The target is the SAM-dependent MTase RsmB/NOP-type domain-containing protein from Geovibrionaceae.

Target sequence: MADRYRRRLYELLRSFYMGVLAEDYFEDSAEQRLYRKIYFETFRHLGFIEKCLRQLYKELPGPDLRAALALGASQILFMDDIPDYAAVNESVTLVQPNKKSFVNAVLRNLIRRKEEFQANYSVREDFPGWFVKRWEKRLGEDLEAFLYDLNTKPSFYGINRDTMVLEKLEERSDNYIMDKASFAIAKLAGDCTPMSVLDCCAAPGGKTFVLSETYPDARIFAVEKNPARFEKLKENMAGMGLGNVDCVNSDIMELKTEAEFDLVLLDAPCTAIGTIKRHPEVRWFRNLDSLRENGALQLEMLKKVSTFISKGGIIIYSVCSMEPEETTDVIEAFLKHDSSFQVIEPSCDAEFKNGKYFLSLPYKNDSDGFFGAVLTKNF

Starting minibinder sequence: MVSEEFKKRFLKILKKRFNDEDAKEVSELYVKHIDKFPGLMSMSDEEIKKFLKRRMPFINLKFDD

Backbone model:
């Protein structure tokens, strides 16, 4: 059993080094817990791990060797409860026979220099250079607290369906699991009485569920373009027994309707850089170009869905990103494009208020990083 | 569905940076997961090189021009 999970983690890392993100990873179960922990430690520290490993070989090895080396190195450098010799032996078994001596030699050299490498550790090395540079300017003295927090276990929150109260959980439970900021985003419109609600990018349906419970008299249209994600959305909505939700498999950018909506939630596709704490690998697949490309798409989506809103209606724009290209820049560009809209005060706890907007930061708010803006169409 | 023409073109691009064994492995991985990369088969060679550079952050990728 340990061999299949170790092999699975190796294959996942190997595909990462080839540029392919895996959709499946380890469950939070007793059977898989060790390999889930190794997964998180490896991706959290991969920048530092790579810095160390580059000093131990002359030519860049292929993806198979890099995956085996990264697995061993993460355990040696960051997991004191795993014997170093076991970490070496496990990595050596993952590669072809003619490559075993190379993996063994590199990892034994790492062990010989372990104290030197650990003495030179900086949490800044656990993140891409562009990310560190940007957030140093934004946070100054708080930078290291922010970075350290991103490498810690996320809190679990769940919705008590009887009270609709979000509760912090010590362990996984039967409550509906939802990020604290994601829950708050779904409620940003506050005390209004919409008759028609559009959830533009609804899958898997967490915010749809909160909208349904918050506005039980509304008709909610939950849109998802991807067929596999749409099937998941339908399954989740049916499992919750929500009578006021209609699921629609459509591309919101191609949607043709004469309907006007009183409330639109655009939880836009984004880099998901705000989810680093739950998905540590995301930090390694994003760069400034990806932020700009997503920002341009988000602006076009916001323009499109703004044609569906009634006068006096509300748009909630949200992304799981804290980066300007996907947040304030999108809103500013939209308002320049359409002066019939204005930003209004979000309905949320004071901890989430940031100027005219909603903003959560993991180290401050015990949540994923989310941005929200509430827009209303003038009469 | 991945055309044989695209597979050959994509592998040729990969061989400019990777040895034959690694290039084949990378090519097969992307073909297996082609549905995750809409538009990849429609990209120019230069667009593919840029796409790969963005997705492989710890590899100093240089392509022969």
């Amino acid at each position: 059993m340990a061999d299949r999970y170790r092999r699975r983690l190796y294959e996942l890392l190997r595909s990462f080094y080839m540029g392919v993100l895996a959709e499946d990873y380890f469950e939070d179960s007793a059977e898989q817990r060790l390999y889930r922990k190794i997964y998180f430690e490896t991706f959290r520290h991969l920048g530092f791990i790579e810095k160390c490993l580059r000093q131990l070989y002359k030519e860049l090895p292929g993806p198979d060797l890099r995956a085996a080396l990264a697995l061993g190195a993460s355990q040696i450098l960051f997991m004191d409860d795993i014997p170093d010799y076991a970490a070496v032996n496990e990595s050596v078994t993952l590669v072809q026979p003619n490559k075993k001596s190379f993996v063994n030699a590199v990892l034994r050299n790492l062990i010989r220099r372990k104290e030197e490498f650990q003495a030179n550790y900086s949490v800044r090395e656990d993140f891409p250079g562009w990310f560190v540079k940007r957030w140093e300017k934004r946070l100054g003295e708080d930078l290291e607290a922010f970075l350290y927090d991103l490498n810690t276990k996320p809190s679990f929150y769940g919705i008590n369906r009887d009270t609709m109260v979000l509760e912090k959980l010590e362990e996984r439970s039967d409550n509906y699991i939802m990020d604290k900021a994601s829950f708050a985003i779904a409620k940003l419109a506050g005390d209004c009485t919409p008759m028609s609600v559009l959830d533009c990018c609804a899958a898997p349906g967490g915010k749809t569920f909160v909208l349904s419970e918050t506005y039980p008299d509304a008709r909610i249209f939950a849109v998802e373009k991807n067929p596999a994600r749409f099937e998941k959305l339908k399954e989740n909505m049916a499992g919750m027994g929500l009578g006021n939700v209609d699921c629609v498999n459509s591309d919101i950018m191609e949607l043709k309707t004469e309907a006007e909506f009183d409330l639109v939630l655009l939880d836009a596709p984004c880099t998901a850089i705000g989810t680093i704490k739950r998905h540590p690998e995301v930090r390694w697949f994003r760069n400034l170009d990806s932020l700009r490309e997503n920002g341009a798409l988000q602006l076009e989506m916001l323009k499109k869905v703004s044609t569906f809103i009634s006068k006096g209606g509300i748009i909630i724009y949200s992304v799981c990103s804290m980066e300007p290209e996907e947040t304030t820049d999108v809103i500013e560009a939209f308002l320049k494009h359409d002066s019939s809209f204005q930003v209004i005060e979000p309905s949320c706890d004071a901890e989430f208020k940031n100027g005219k907007y909603f903003l959560s930061l993991p180290y401050k708010n015990d949540s994923d990083g989310f941005f929200g803006a509430v827009l209303t169409k003038n009469f | 569905m991945v055309s044989e023409e695209f597979k050959k073109r994509f592998l040729k691009i990969l061989k400019k940076r990777f040895n034959d064994e690694d290039a084949k492995e990378v090519s097969e991985l992307y073909v297996k997961h082609i549905d995750k990369f809409p538009g990849l088969m429609s990209m120019s060679d230069e667009e593919i090189k840029k796409f790969l550079k963005r997705r492989m952050p710890f590899i100093n990728l240089k392509f022969d021009d």

Every structure and binding outcome described here was computed by a model, and none was measured in an assay.

The first mutant of the starting design, our initial baseline, carried glutamine in place of Arg17 and tyrosine in place of both Leu29 and Phe37. Given these mutations, the model expected essentially unaltered binding, and the baseline stood. Leu29, on the binder's second helix, had lain against the target's Ser15, Met18 and Val20, while Phe37, in the loop beyond, also met Val20. Arg17, on the first helix, had only grazed the target's Leu60. The mutant could not be placed reliably on the target, so the tie was weak evidence that this greasy patch accepts tyrosines.

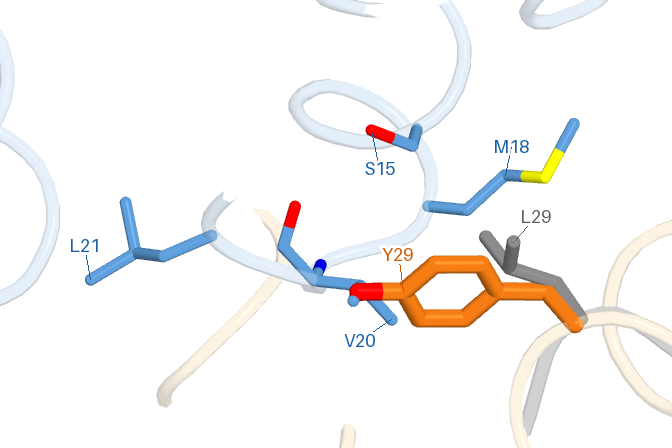
Tyrosine in place of Leu29, laid onto the earlier pose near the target's Ser15, Met18, Val20 and Leu21, with the old side chain gray, the new one orange and target residues blue. Here and below, any dashes link polar atoms that lie close in one sampled model; the text follows the consensus of the predictions, so the two can differ.

With tyrosine in place of Glu25, glutamate in place of Arg54 and arginine in place of Phe58, the binder was predicted to bind less avidly, and the mutant was dropped. Glu25 had formed a salt bridge with the target's Arg14 and touched Met18, and Arg54, on the third helix, had paired with the target's Glu293. Phe58, in the C-terminal loop, had sat among the target's Phe16, Leu46, Gly47, Glu50 and Trp284, its backbone hydrogen-bonded to Arg66. No trustworthy pose emerged. Setting an acid opposite Glu293 or a charge in that largely hydrophobic pocket could each have done harm, but the effects could not be separated.

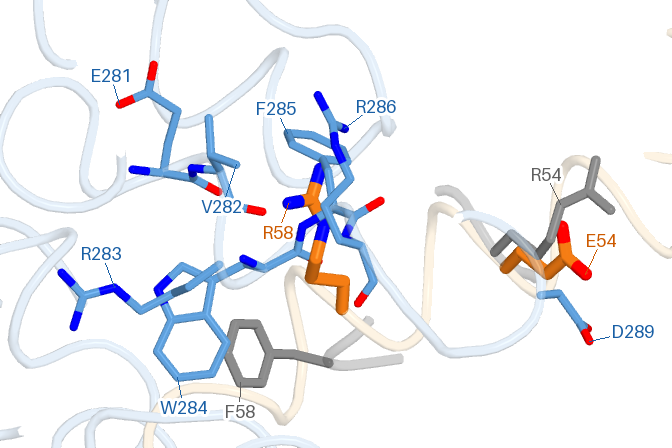
Arginine in place of Phe58 and glutamate in place of Arg54, laid onto the earlier pose, with the target's Glu281 through Arg286 and Asp289.

With histidine in place of Arg55, the binder appeared in the model to bind just as tightly, leaving the baseline unchanged. From the third helix, the arginine had rested against the target's Gly19 and hydrogen-bonded to its backbone, whereas the shorter histidine scarcely reached that glycine. The hydrogen bond was apparently worth little, as is often true where water can stand in for the partner.

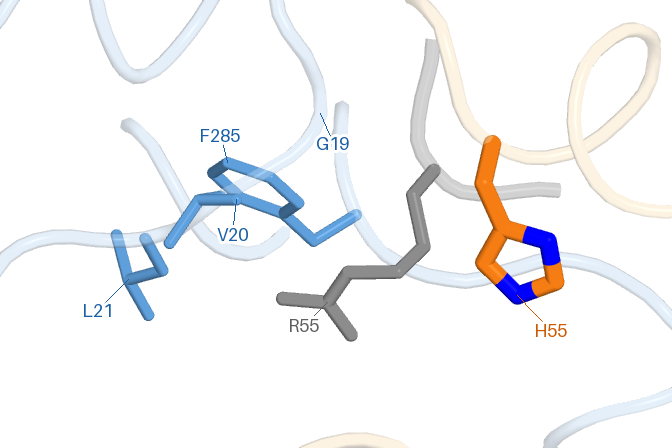
Histidine in place of Arg55, beside the target's Gly19, Val20, Leu21 and Phe285.

Given asparagine in place of Lys36, aspartate in place of Met56 and phenylalanine in place of Pro57, the model expected diminished binding, and none was kept. Lys36, at the end of the second helix, had touched the target's Glu23. Met56 and Pro57, in the loop leading to Phe58, had covered the target's Met18 and Phe16, respectively. The mutant's position was too uncertain to read new contacts from. A carboxylate is a poor neighbor for methionine, and losing proline loosens a loop, but either explanation remained conjecture.

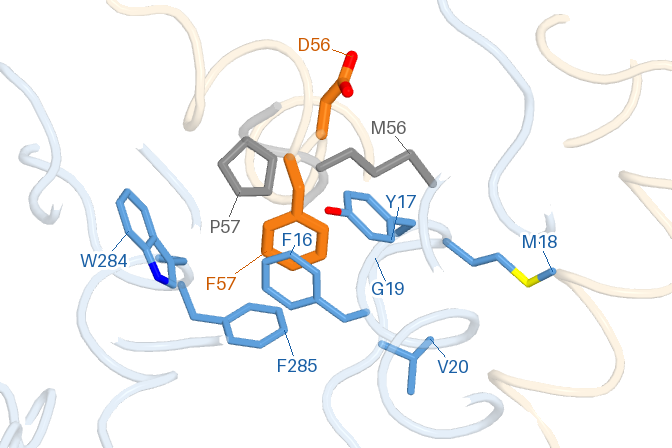
Phenylalanine in place of Pro57 and aspartate in place of Met56, with the target's Phe16 through Val20, Trp284 and Phe285.

With histidine in place of Tyr30, the binder was predicted to bind more avidly, and this mutant became the baseline. The tyrosine, on the second helix, had hydrogen-bonded to the backbone of the target's Met18 and Gly19 and leaned on Met18 and Val20. Histidine gave up those bonds and simply nestled against Gly19 and Val20. Meanwhile, the binder's Arg54 reached the target's Asn287, and Arg55 reached Phe285, although this brought it near the like-charged Arg286. The binder's Asp22 also eased away from the target's Asp64. The smaller ring may have let the binder settle more comfortably as a whole.

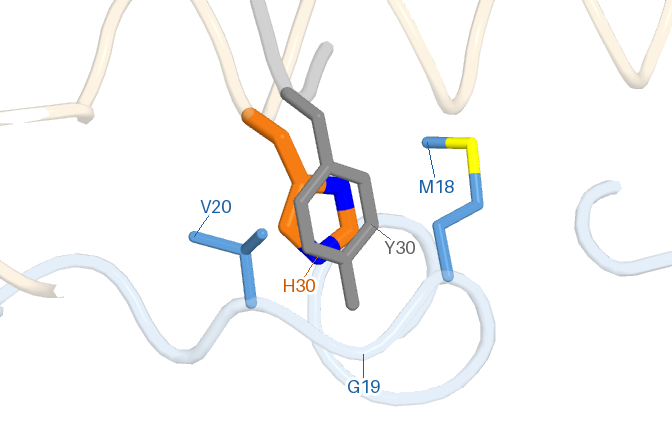
Histidine in place of Tyr30, next to the target's Met18, Gly19 and Val20.

With asparagine in place of Val26, the binder appeared in the model to bind less tightly, so the valine stayed. One helical turn before His30, it had made a nonpolar contact with the side of the target's Met18. Asparagine traded this for a hydrogen bond to the Met18 backbone. The binder's Ile59 picked up the target's Leu60, but His30 lost touch with Gly19. The new bond presumably could not repay the cost of stripping water from an amide and giving up hydrophobic packing.

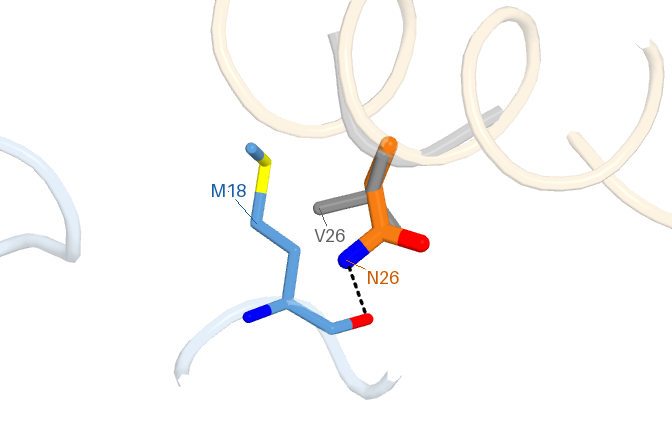
Asparagine in place of Val26, beside the target's Met18.

Given isoleucine in place of Val26, the model expected improved binding, and the mutation joined the baseline. Isoleucine preserved the nonpolar contact with the target's Met18 while offering one more carbon. Elsewhere, the binder's Lys36 formed a salt bridge with the target's Glu23, and Ile59 met the target's Leu60. That last contact had also appeared with asparagine, so it was unlikely to explain the gain alone. Taken together, the two mutants suggested that Met18 was best served by a well-fitting hydrocarbon.

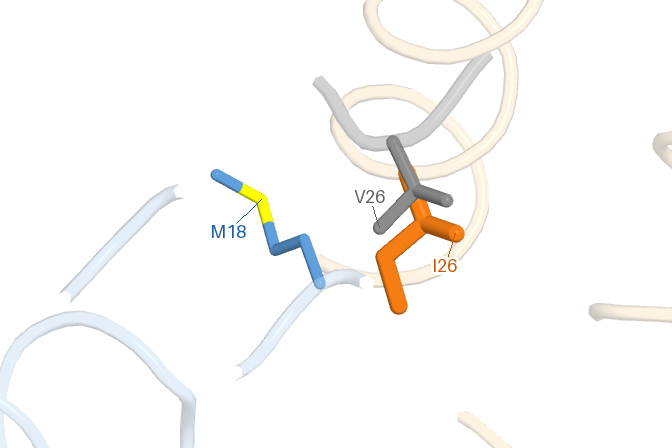
Isoleucine in place of Val26, beside the target's Met18.

With tyrosine in place of Phe58, the binder was predicted to bind far less avidly, and the phenylalanine was retained. The tyrosine still met the target's Phe16, Gly47, Glu50 and Trp284 and kept the backbone hydrogen bond to Arg66, but it no longer touched Leu46. Its neighbors slipped too, with Arg55 leaving the target's Gly19 and Pro57 leaving Trp284. Since the only addition was a hydroxyl, the pocket probably had neither room nor a suitable partner for it, and the displaced ring seemed to take the loop along.

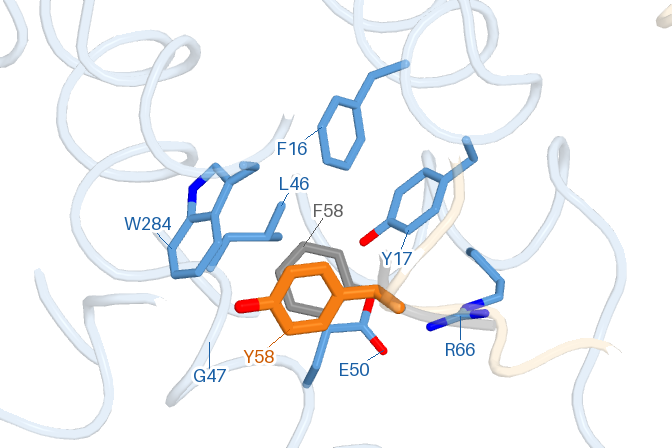
Tyrosine in place of Phe58, among the target's Phe16, Tyr17, Leu46, Gly47, Glu50, Arg66 and Trp284.

With glutamine in place of Ile59, the binder appeared in the model to bind more tightly, giving a new baseline. This loop residue exchanged a hydrophobic contact with the target's Leu60 for a hydrogen bond to Arg66, the same arginine that held the backbone of Phe58. The binder's Met56 also gained contact with the target's Tyr17. Unlike position 26, this site had a charged partner within reach, and the amide plausibly helped fasten the loop beside the pocket.

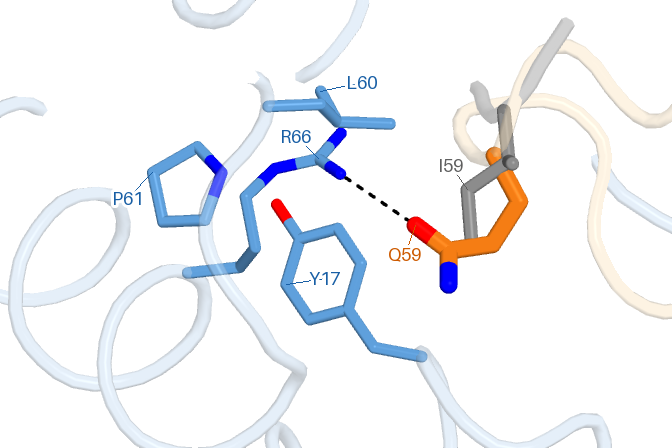
Glutamine in place of Ile59, near the target's Tyr17, Leu60, Pro61 and Arg66.

Given asparagine in place of His33, the model expected unaltered binding, and the baseline did not move. Both side chains reached from the second helix to the target's Val20, so the ring seemed unnecessary for that contact. The salt bridge from the binder's Lys36 to the target's Glu23 disappeared at no evident cost, suggesting that it had contributed little.

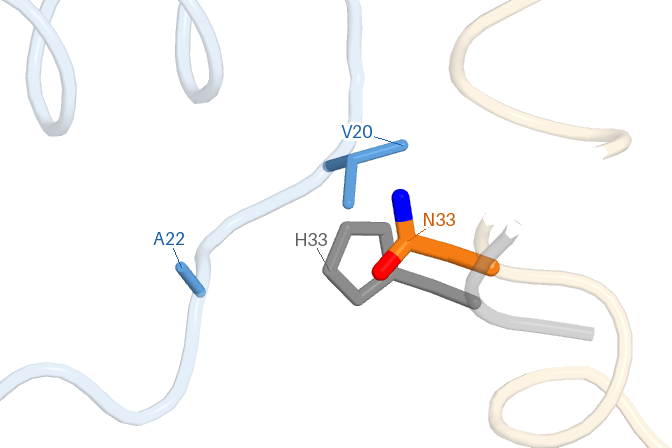
Asparagine in place of His33, near the target's Val20 and Ala22.

With alanine in place of Glu25, asparagine in place of His33 and histidine in place of both Phe51 and Arg55, the binder was predicted to bind more avidly, and all four were carried forward. Alanine surrendered the salt bridge to the target's Arg14 and only brushed that residue and Met18. Asn33 still met the target's Val20, and position 51, on the third helix, had no lasting contact before or after. His55 stayed against the target's Gly19, losing the backbone hydrogen bond and the Phe285 contact but also the positive charge near Arg286. The binder's Glu21 gained a salt bridge to the target's Lys99, Asp22 moved up to the target's Pro63 and Asp64, and Met56 left Tyr17. Relief of repulsion at Arg286 may have helped, but the mutations at 33 and 55 had each been neutral when tried alone, and no single change could be credited.

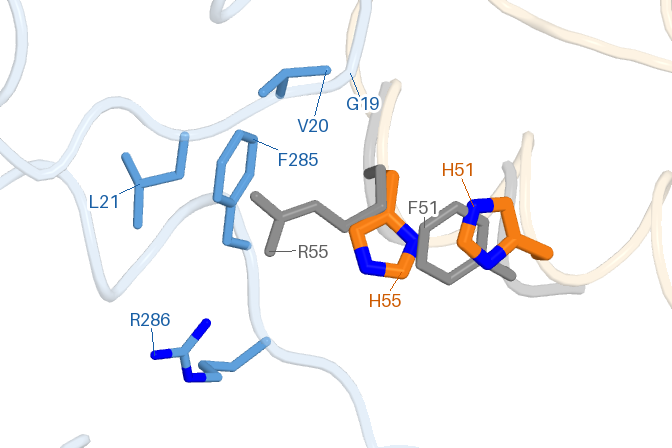
Histidine in place of both Arg55 and Phe51, with the target's Gly19, Val20, Leu21, Phe285 and Arg286.

With phenylalanine in place of Leu29, glutamine in place of Phe58 and asparagine in place of Gln59, the binder appeared in the model to bind far less tightly, and the mutant was discarded. Leu29 had fitted against the target's Ser15, Met18 and Val20, Phe58 had filled the pocket by Phe16 and Trp284, and Gln59 had hydrogen-bonded to Arg66 and the backbone of Tyr17. The model found no convincing arrangement for this complex. Given the earlier result with tyrosine, losing Phe58 was the chief suspect, though a bulkier residue at 29 or a shorter reach at 59 could have contributed.

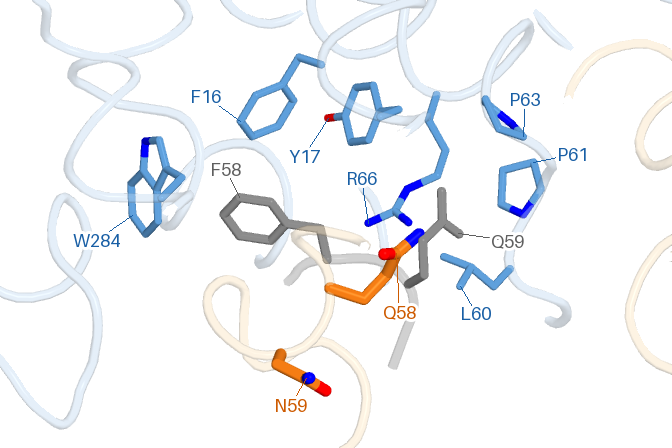
Glutamine in place of Phe58 and asparagine in place of Gln59, with the target's Phe16, Tyr17, Leu60, Pro61, Pro63, Arg66 and Trp284.

Given alanine in place of Arg17, leucine in place of Ser27 and proline in place of Asn60, the model expected improved binding, and this mutant became the baseline. None of the old residues had held a steady contact, and among the new ones only Pro60 did, resting on the target's Leu60. The binder's Pro57 regained the target's Phe16, while Glu21 lost its bridge to Lys99 and Gln59 its bond to the Tyr17 backbone. Proline may have stiffened the loop, and alanine and leucine both suit helices, but their separate contributions were not tested.

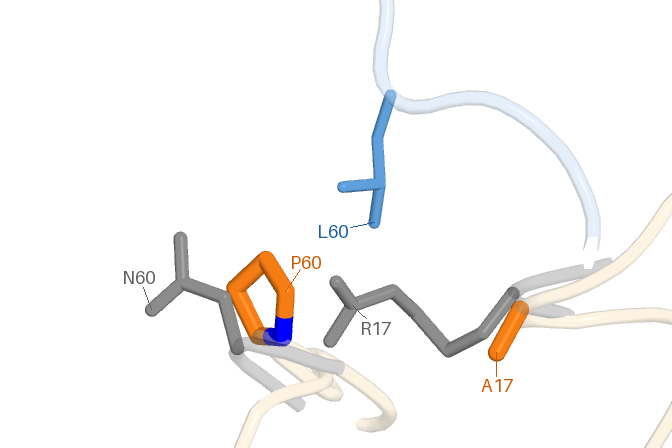
Proline in place of Asn60 and alanine in place of Arg17, with the target's Leu60.

That mutant was the best of the run, with a confidently modelled interface and far better predicted binding than the starting design.

Final sequence: MVSEEFKKRFLKILKKAFNDEDAKAILELHVKNIDKFPGLMSMSDEEIKKHLKRHMPFQPLKFDD

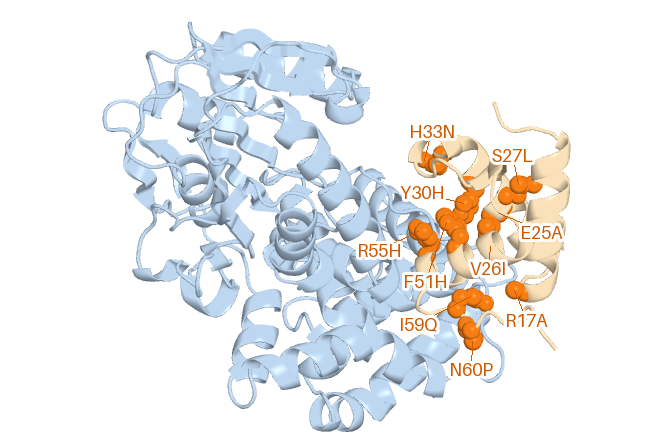
The final complex, with the target pale blue, the binder pale orange and the side chains that differ from the start shown as orange spheres.

Above all, the predictions favored phenylalanine at binder position 58, seated among the target's Phe16, Leu46, Gly47, Glu50 and Trp284. Every mutant that replaced it lost ground, even the one that added just a hydroxyl. Around it, the favored loop had nonpolar Met56 and Pro57, a glutamine at 59 to hydrogen-bond with the target's Arg66, and Pro60 against the target's Leu60. Along the second helix, the model preferred hydrophobic cover for the target's Met18 and Val20, supplied by Ile26, Leu29 and Phe37, with histidine rather than tyrosine at 30. The binder's Lys50 and Arg54 complemented the target's Asp289 and Glu293, although their value was never isolated, while positions 33 and 55 tolerated smaller polar residues. The predictions argued against polar groups at 26 or 58, and against assuming that a hydrogen bond or salt bridge is worth more than a close fit.